# Substitutions in a minibinder against YaaA

The starting design is an 88-residue minibinder that lays a helix and a strand against the bacterial UPF0246 protein YaaA.

Target sequence: MIVLISPAKTLDYSPTNITTETQPEFKKEIGELVAIMKKKSSKAIQELMGVSENLAELNVARYHQFSDVFDGDNSKQALLAFKGDVYTHIDVASFSEEDFSFAQGHLRILSGLYGLLRPLDRIQPYRLEMGIKLKIKSQRSLWILGLKNHQCNK

Starting design: SNEERDMSLAAHLLLNGPGAQIGVFPDKNGEIVVIVSEGPVNVVPRRFEGNVAEIRRLKEQFRATSDPKERERIKRKMMAIFEKMANQ

Co-folded model of the target and the binder:
Amino acid sequence: MIVLISPAKTLDYSPTNITTETQPEFKKEIGELVAIMKKKSSKAIQELMGVSENLAELNVARYHQFSDVFDGDNSKQALLAFKGDVYTHIDVASFSEEDFSFAQGHLRILSGLYGLLRPLDRIQPYRLEMGIKLKIKSQRSLWILGLKNHQCNK
Amino acid sequence: SNEERDMSLAAHLLLNGPGAQIGVFPDKNGEIVVIVSEGPVNVVPRRFEGNVAEIRRLKEQFRATSDPKERERIKRKMMAIFEKMANQ
């Protein structure tokens, strides 16, 4: 059995002492999505995601700053970066190395941009809603199809 | 065991996260995948609808009690439902 959790809308990029990391698995698909999103205006992102003008502008900047290289300066481990109701109850501050190792094998995080993340996969700041597109996410393949849906919306 | 530890993790997240909602689907190998979501989730195969309804009822009971013994009993009932789904 694998436990799959939703992404949080809020990200926390404050520094962490946790050095163990992995890289996201779907870098080609991530890059294709970012390339599509980079071409969109602030207004197009606002309409696409149903967000405020300020949040749309923030996300335009995030996509333009996005790098193909995921390092300690531009990214943070997904389990540590996501902040939300589910994530606060995981109590990551109490995790040993063994707890991270178990979570890495048994916990997965859905993401509209990254598809499927392991807890220690590095992520860069982003917003691409899965929850607002729940009708797209009504199937297990929503996180795989996120790239395809955005390509269809050229 | 790793299976029991997975069931305990899923139950813990569902019971202690007030907004946590459950979805379920089988992967391509027939292994169940339990989704814990902060938002609405509609990934529940027809054959698991009864199991998921019972899980949701157990979550309501868990949040309505502060008795540690009753909370532990509810968690173990939820884990047993995960095991039933895994053995279907």
């Amino acid at each position: 059995m694998i436990v799959l959790i939703s992404p949080a809308k809020t990200l926390d990029y404050s520094p962490t002492n946790i050095t163990t990391e992995t890289q996201p698995e779907f870098k080609k698909e991530i890059g294709e999505l970012v390339a599509i999103m980079k071409k969109k205006s602030s207004k197009a992102i606002q309409e696409l995601m149903g967000v405020s003008e300020n949040l749309a502008e923030l996300n335009v900047a995030r996509y333009h700053q996005f790098s193909d290289v995921f390092d300690g300066d531009n990214s943070k481990q997904a389990l540590l970066a996501f902040k939300g109701d589910v994530y606060t109850h995981i109590d990551v501050a109490s995790f040993s190395e063994e707890d991270f190792s178990f979570a890495q094998g048994h916990l997965r995080i859905l993401s509209g941009l990254y598809g499927l993340l392991r807890p220690l996969d590095r992520i860069q700041p982003y917003r691409l809603e899965m929850g607002i597109k729940l009708k797209i996410k009504s199937q297990r393949s929503l996180w795989i199809l996120g790239l395809k849906n955005h390509q269809c919306n050229k | 065991s790793n299976e029991e530890r997975d069931m305990s993790l899923a139950a813990h997240l569902l019971l202690n996260g007030p907004g946590a909602q459950i979805g379920v689907f089988p992967d391509k190998n027939g292994e169940i995948v339990v989704i814990v979501s902060e938002g609405p989730v509609n990934v529940v195969p027809r054959r698991f609808e009864g199991n998921v309804a019972e899980i949701r009822r157990l979550k309501e009971q868990f949040r309505a009690t502060s008795d540690p013994k009753e909370r532990e009993r509810i968690k173990r009932k939820m884990m047993a439902i995960f095991e039933k789904m895994a053995n279907q």

The binder's second strand pairs with the target backbone at Ile2, Leu4 and Ser6. Its first helix runs from target Met1, Phe102 and His106 across to His89 and Ile90. All structures and effects described here are computed predictions, and real binding may differ.

Each variant is made from, and compared with, the parent sequence, meaning the best design so far. Substituted residues always belong to the binder.

1. Pro26, in the first strand, has no steady contact with the target. Is Pro26 to Lys likely to harm binding? Result: No, it is predicted to be highly beneficial, and Lys26 is kept. The lysine makes no steady contact either. Elsewhere, binder Leu13 gains contact with target His89, and binder Gly19 loses a hydrogen bond to target Asp85. These changes hardly explain so large a gain. Proline lacks a backbone NH and suits strands poorly, so removing it may steady the fold.

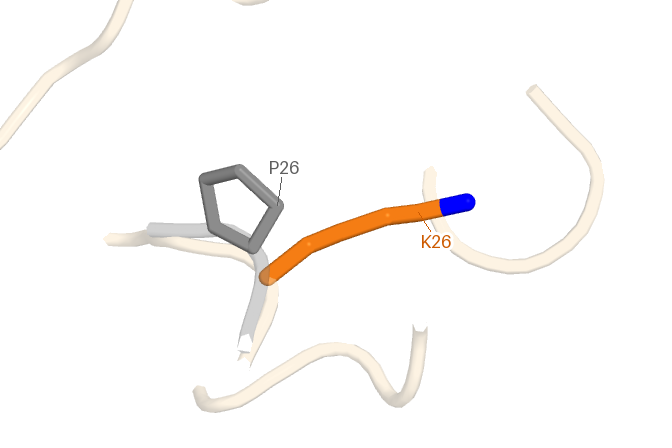
Pro26 to Lys, with the old side chain gray and the new one orange; target residues, blue in other close-ups, are too distant to be drawn. These views use one predicted model apiece and draw its polar contacts as dashes; the text follows the consensus of the predictions, so the two can differ.

2. Asp6, in the first helix, touches target Met1 and His106 and hydrogen-bonds to the latter. If only variants that improve binding are worth making, does Asp6 to Leu qualify? Result: It qualifies; predicted binding goes up, and Leu6 is kept. The hydrogen bond is gone, but leucine nestles among target Met1, Ile2, Val3, Phe102 and His106. This largely nonpolar patch probably prefers a hydrocarbon side chain to a partly buried charge.

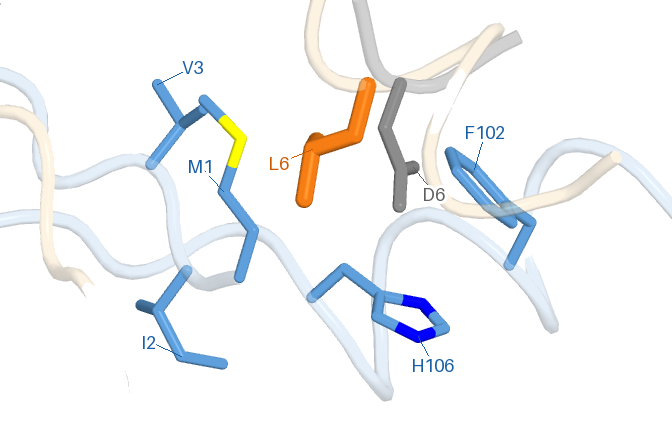
Asp6 to Leu, with target Met1, Ile2, Val3, Phe102 and His106.

3. Leu6 occupies that patch, and neighboring Met7 rests against target Met1. If we introduce Leu6 to Arg and Met7 to Ile, should the binder improve? Result: No, expect a decline, so the parent sequence stays. Ile7 still touches target Met1. Arg6 hydrogen-bonds to target His106 and the Met1 backbone but gives up Ile2, Val3 and Phe102. Lost nonpolar contact is a plausible cause, though the two substitutions are not tested separately.

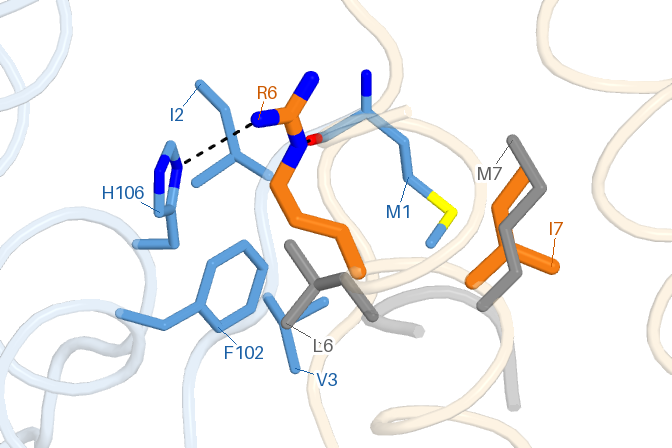
Leu6 to Arg and Met7 to Ile, with target Met1, Ile2, Val3, Phe102 and His106.

4. In the second strand, Val36 pairs with the backbone of target Leu4 and Ser6 and touches target Val86, while Ser37 only grazes target Ser6. Would a variant with Val36 to Leu and Ser37 to Tyr bind less well than the parent sequence? Result: Yes, it is predicted to bind less well and is dropped. Leu36 keeps the pairing and trades target Val86 for Val3, while Tyr37 hardly engages the target. The added bulk may fit poorly, but this variant alone cannot say at which position.

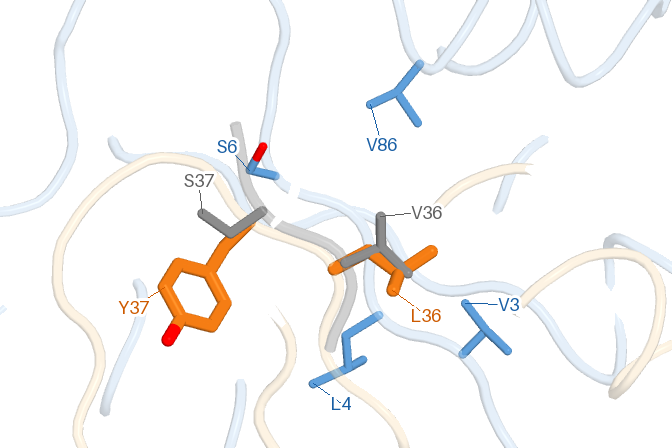
Val36 to Leu and Ser37 to Tyr, with target Val3, Leu4, Ser6 and Val86.

5. Leu6 sits in its nonpolar patch, while Val34 touches target Met1 and pairs with target Ile2 and Leu4. Are Leu6 to Ile and Val34 to Gln together likely to harm binding? Result: Yes, they are predicted to be very harmful, and neither is kept. Ile6 retains most of leucine's contacts, but Gln34 loses the backbone pairing and the contact with target Met1, and the binder shifts position. A polar side chain may be disrupting the paired strand, although Ile6 could contribute.

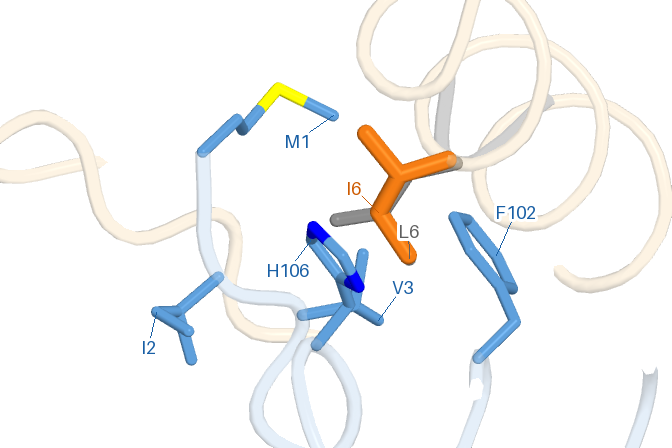
Leu6 to Ile, with target Met1, Ile2, Val3, Phe102 and His106.

6. Gly17, in a loop, has no steady target contact, while Ile32 touches target Met1 and pairs with target Ile2. Does Gly17 to Val with Ile32 to Leu qualify as an improvement? Result: It does; predicted binding goes up, and both are kept. Val17 lies against target Asp85, Val86 and His89, while Leu32 keeps only the backbone pairing. The new loop contacts may outweigh the losses, which include hydrogen bonds from binder Glu38 to target Asp85 and Val86, but neither substitution can be credited alone.

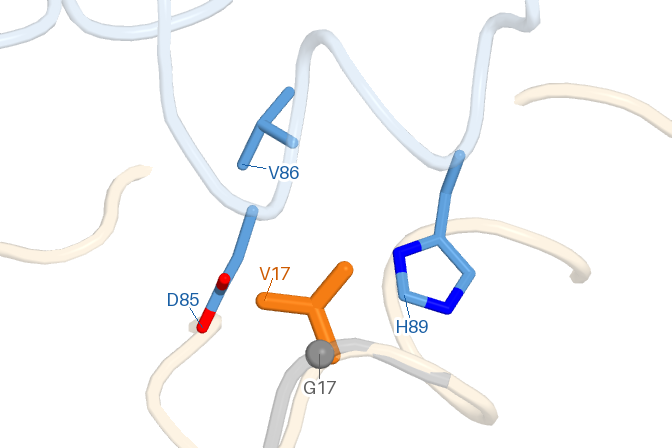
Gly17 to Val, with target Asp85, Val86 and His89.

7. Leu6 now contacts target Met1, Val3, Phe102 and His106. If we introduce Leu6 to Tyr, should the binder improve? Result: No, expect a decline, so Leu6 stays. Tyrosine keeps those partners and adds a hydrogen bond to target His106, so the contacts do not explain the loss. Its ring may be too large for the space.

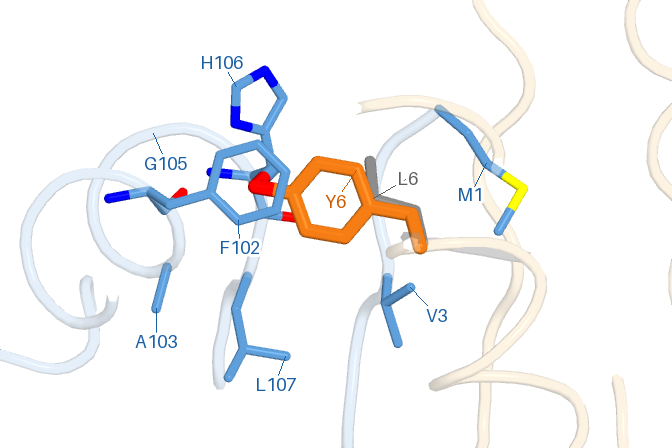
Leu6 to Tyr, with target residues including Met1, Val3, Phe102 and His106.

8. Leu6 has the same partners, and Lys28, in a loop, just brushes target Gln151. Would a variant with Leu6 to Ala and Lys28 to Glu bind less well than the parent sequence? Result: No, it is predicted to bind about as well, and the parent sequence stands. Glu28 has no steady contact. Ala6 loses target Val3, which binder Ala10 picks up. A small nonpolar residue seems tolerable at position 6, unless Glu28 masks a cost.

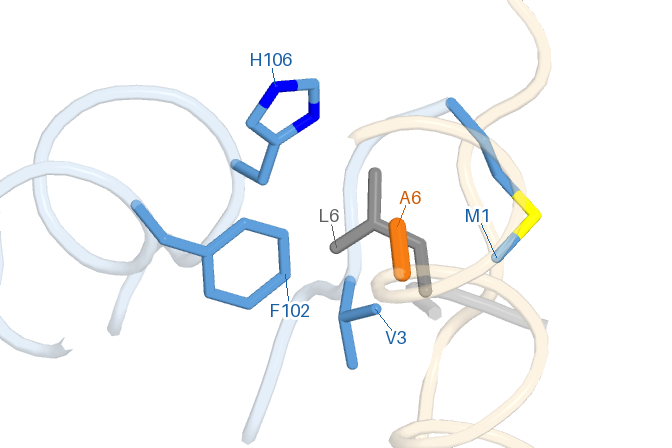
Leu6 to Ala, with target Met1, Val3, Phe102 and His106.

9. Asn2, at the start of the first helix, touches target Phe102. Is Asn2 to Tyr likely to harm binding? Result: No, it is predicted to be neutral and is not kept. Tyr2 also reaches target His106, but binder Glu3 loses its contact and hydrogen bond with target Met1. Gain and loss may cancel.

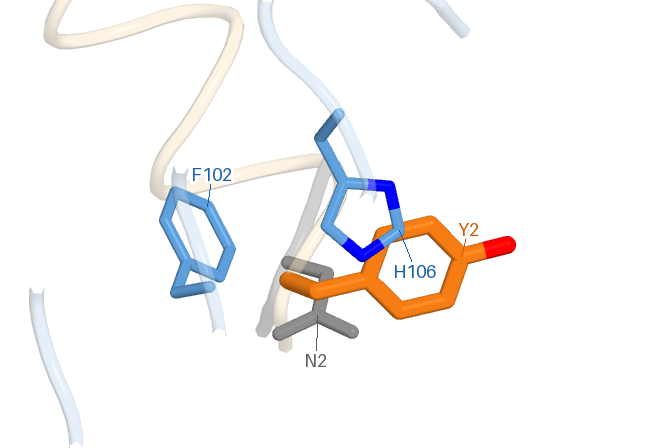
Asn2 to Tyr, with target Phe102 and His106.

10. Ala10, in the first helix, scarcely reaches target Met1 and Val3. On a budget reserved for improvements, does Ala10 to Leu qualify? Result: It doesn't; predicted binding is flat, and Ala10 stays. Leucine makes fuller contact with both, while binder Glu3 and Val33 lose contacts with target Met1 and Ile2, respectively. The larger side chain may simply redistribute the packing.

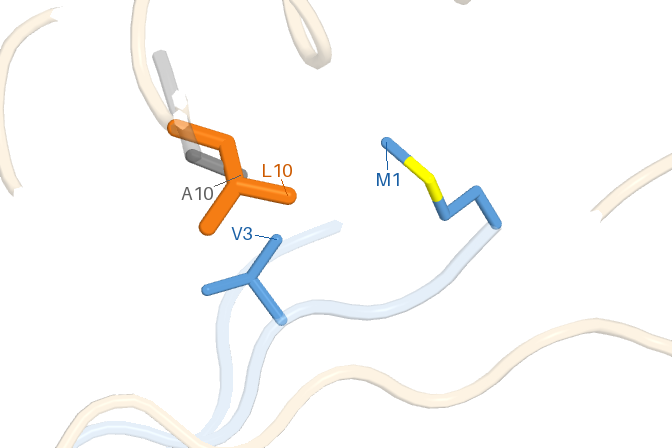
Ala10 to Leu, with target Met1 and Val3.

11. Leu13, further along that helix, sits against target Val86, His89 and Ile90. If we introduce Leu13 to Phe, should the binder improve? Result: No, expect a large decline, so Leu13 stays. Phenylalanine keeps target Val86 and Ile90 and exchanges His89 for Ile5. That modest exchange does not account for the size of the drop. The rigid ring may fit badly where a branched side chain fits well.

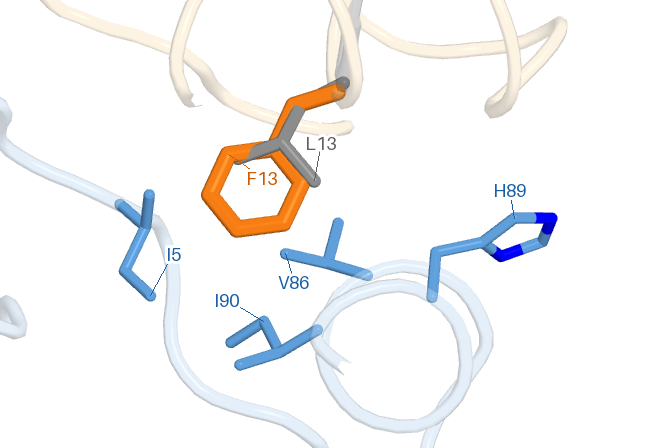
Leu13 to Phe, with target Ile5, Val86, His89 and Ile90.

12. Met7, in the first helix, leans on target Met1. Would the Met7 to Phe variant bind less well than the parent sequence? Result: No, it is expected to bind about as well, and Met7 stays. Phe7 touches the same residue, though binder Glu3 loses its hold there. Either nonpolar side chain seems able to cover the target's methionine.

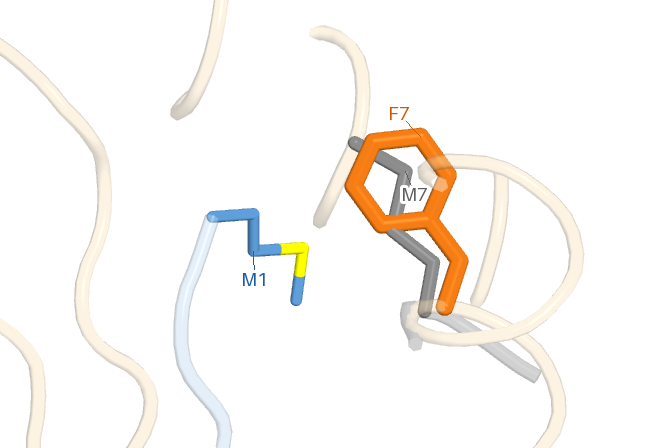
Met7 to Phe, with target Met1.

13. Ala53, in the second helix, has no steady target contact. Is Ala53 to Lys likely to harm binding? Result: No, the prediction is neutral, and the parent sequence is unchanged. Lys53 also stays clear of the target. Both residues suit helices, so the fold is probably undisturbed.

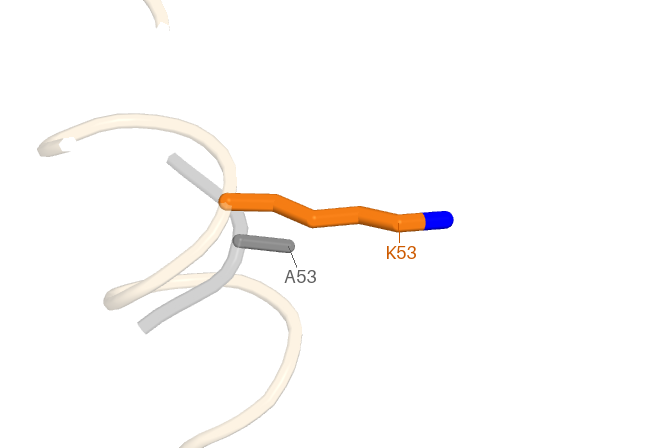
Ala53 to Lys, with no target residue near enough to be drawn.

14. Asp27, in the first strand, lightly touches target Gln151. If we can afford only variants that improve binding, does Asp27 to Leu qualify? Result: It doesn't; computed binding is flat, and Asp27 stays. Leu27 merely skims target Ile2, probably burying too little surface to matter.

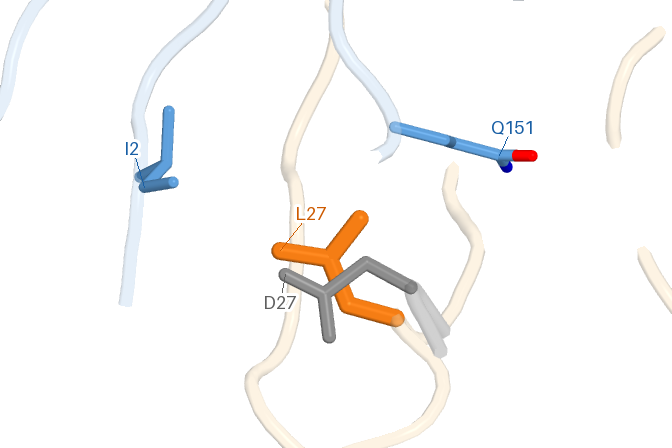
Asp27 to Leu, with target Ile2 and Gln151.

15. Val36 now meets the target only through backbone hydrogen bonds to Leu4 and Ser6. If we introduce Val36 to Leu alone, should the binder improve? Result: No, expect no meaningful change, so Val36 stays. Leucine preserves those bonds and adds contact with target Val3, while binder His12 loses some contact with target His89. This points toward Tyr37, or the combination, as the trouble in variant 4, although the parent sequence differs.

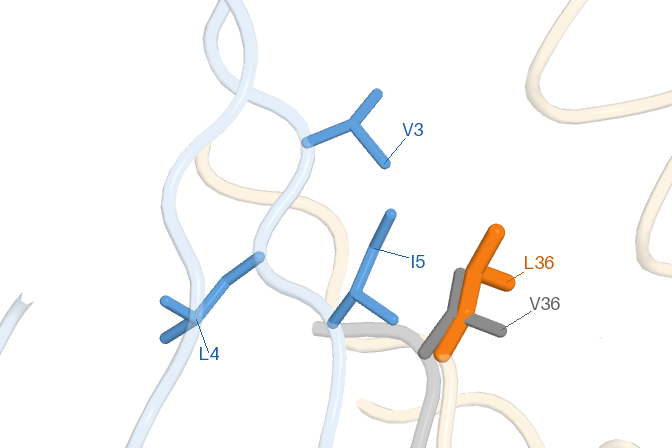
Val36 to Leu, with target Val3, Leu4 and Ile5.

The best design overall is variant 6, which carries Asp6 to Leu, Gly17 to Val, Pro26 to Lys and Ile32 to Leu. It is predicted to bind far better than the starting design, and its interface is modelled with confidence.

Final design: SNEERLMSLAAHLLLNVPGAQIGVFKDKNGELVVIVSEGPVNVVPRRFEGNVAEIRRLKEQFRATSDPKERERIKRKMMAIFEKMANQ

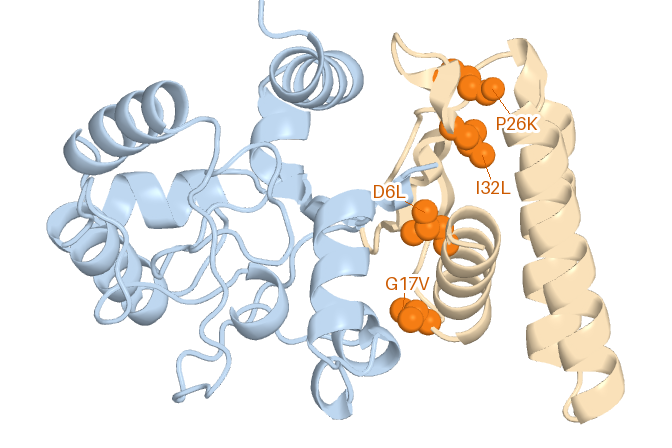
The final complex, with the target pale blue, the binder pale orange and side chains that differ from the start as orange spheres.

For this target, the predictions favor a binder strand whose positions 32, 34 and 36 pair with the backbone of target Ile2, Leu4 and Ser6. Aliphatic side chains suit it, with valine at 34 and either valine or leucine at 36. In the first strand, lysine is strongly favored over proline at 26, despite making no steady target contact.

On the binder's first helix, the predictions favor a nonpolar residue of modest size at 6, facing target Met1, Val3, Phe102 and His106, and leucine at 13, facing target Val86, His89 and Ile90. Binder Val17, favored together with Leu32, extends that second patch. Binder Arg5 forms a salt bridge with target Asp99, though no variant tests its value.

The predictions argue against aspartate or tyrosine at 6 and strongly against phenylalanine at 13. Arginine at 6, glutamine at 34 and tyrosine at 37 are suspect, but each appears only alongside another substitution. Extra bulk at 2, 7, 10 or 36 brings no predicted gain, so fit appears to matter more than added contact.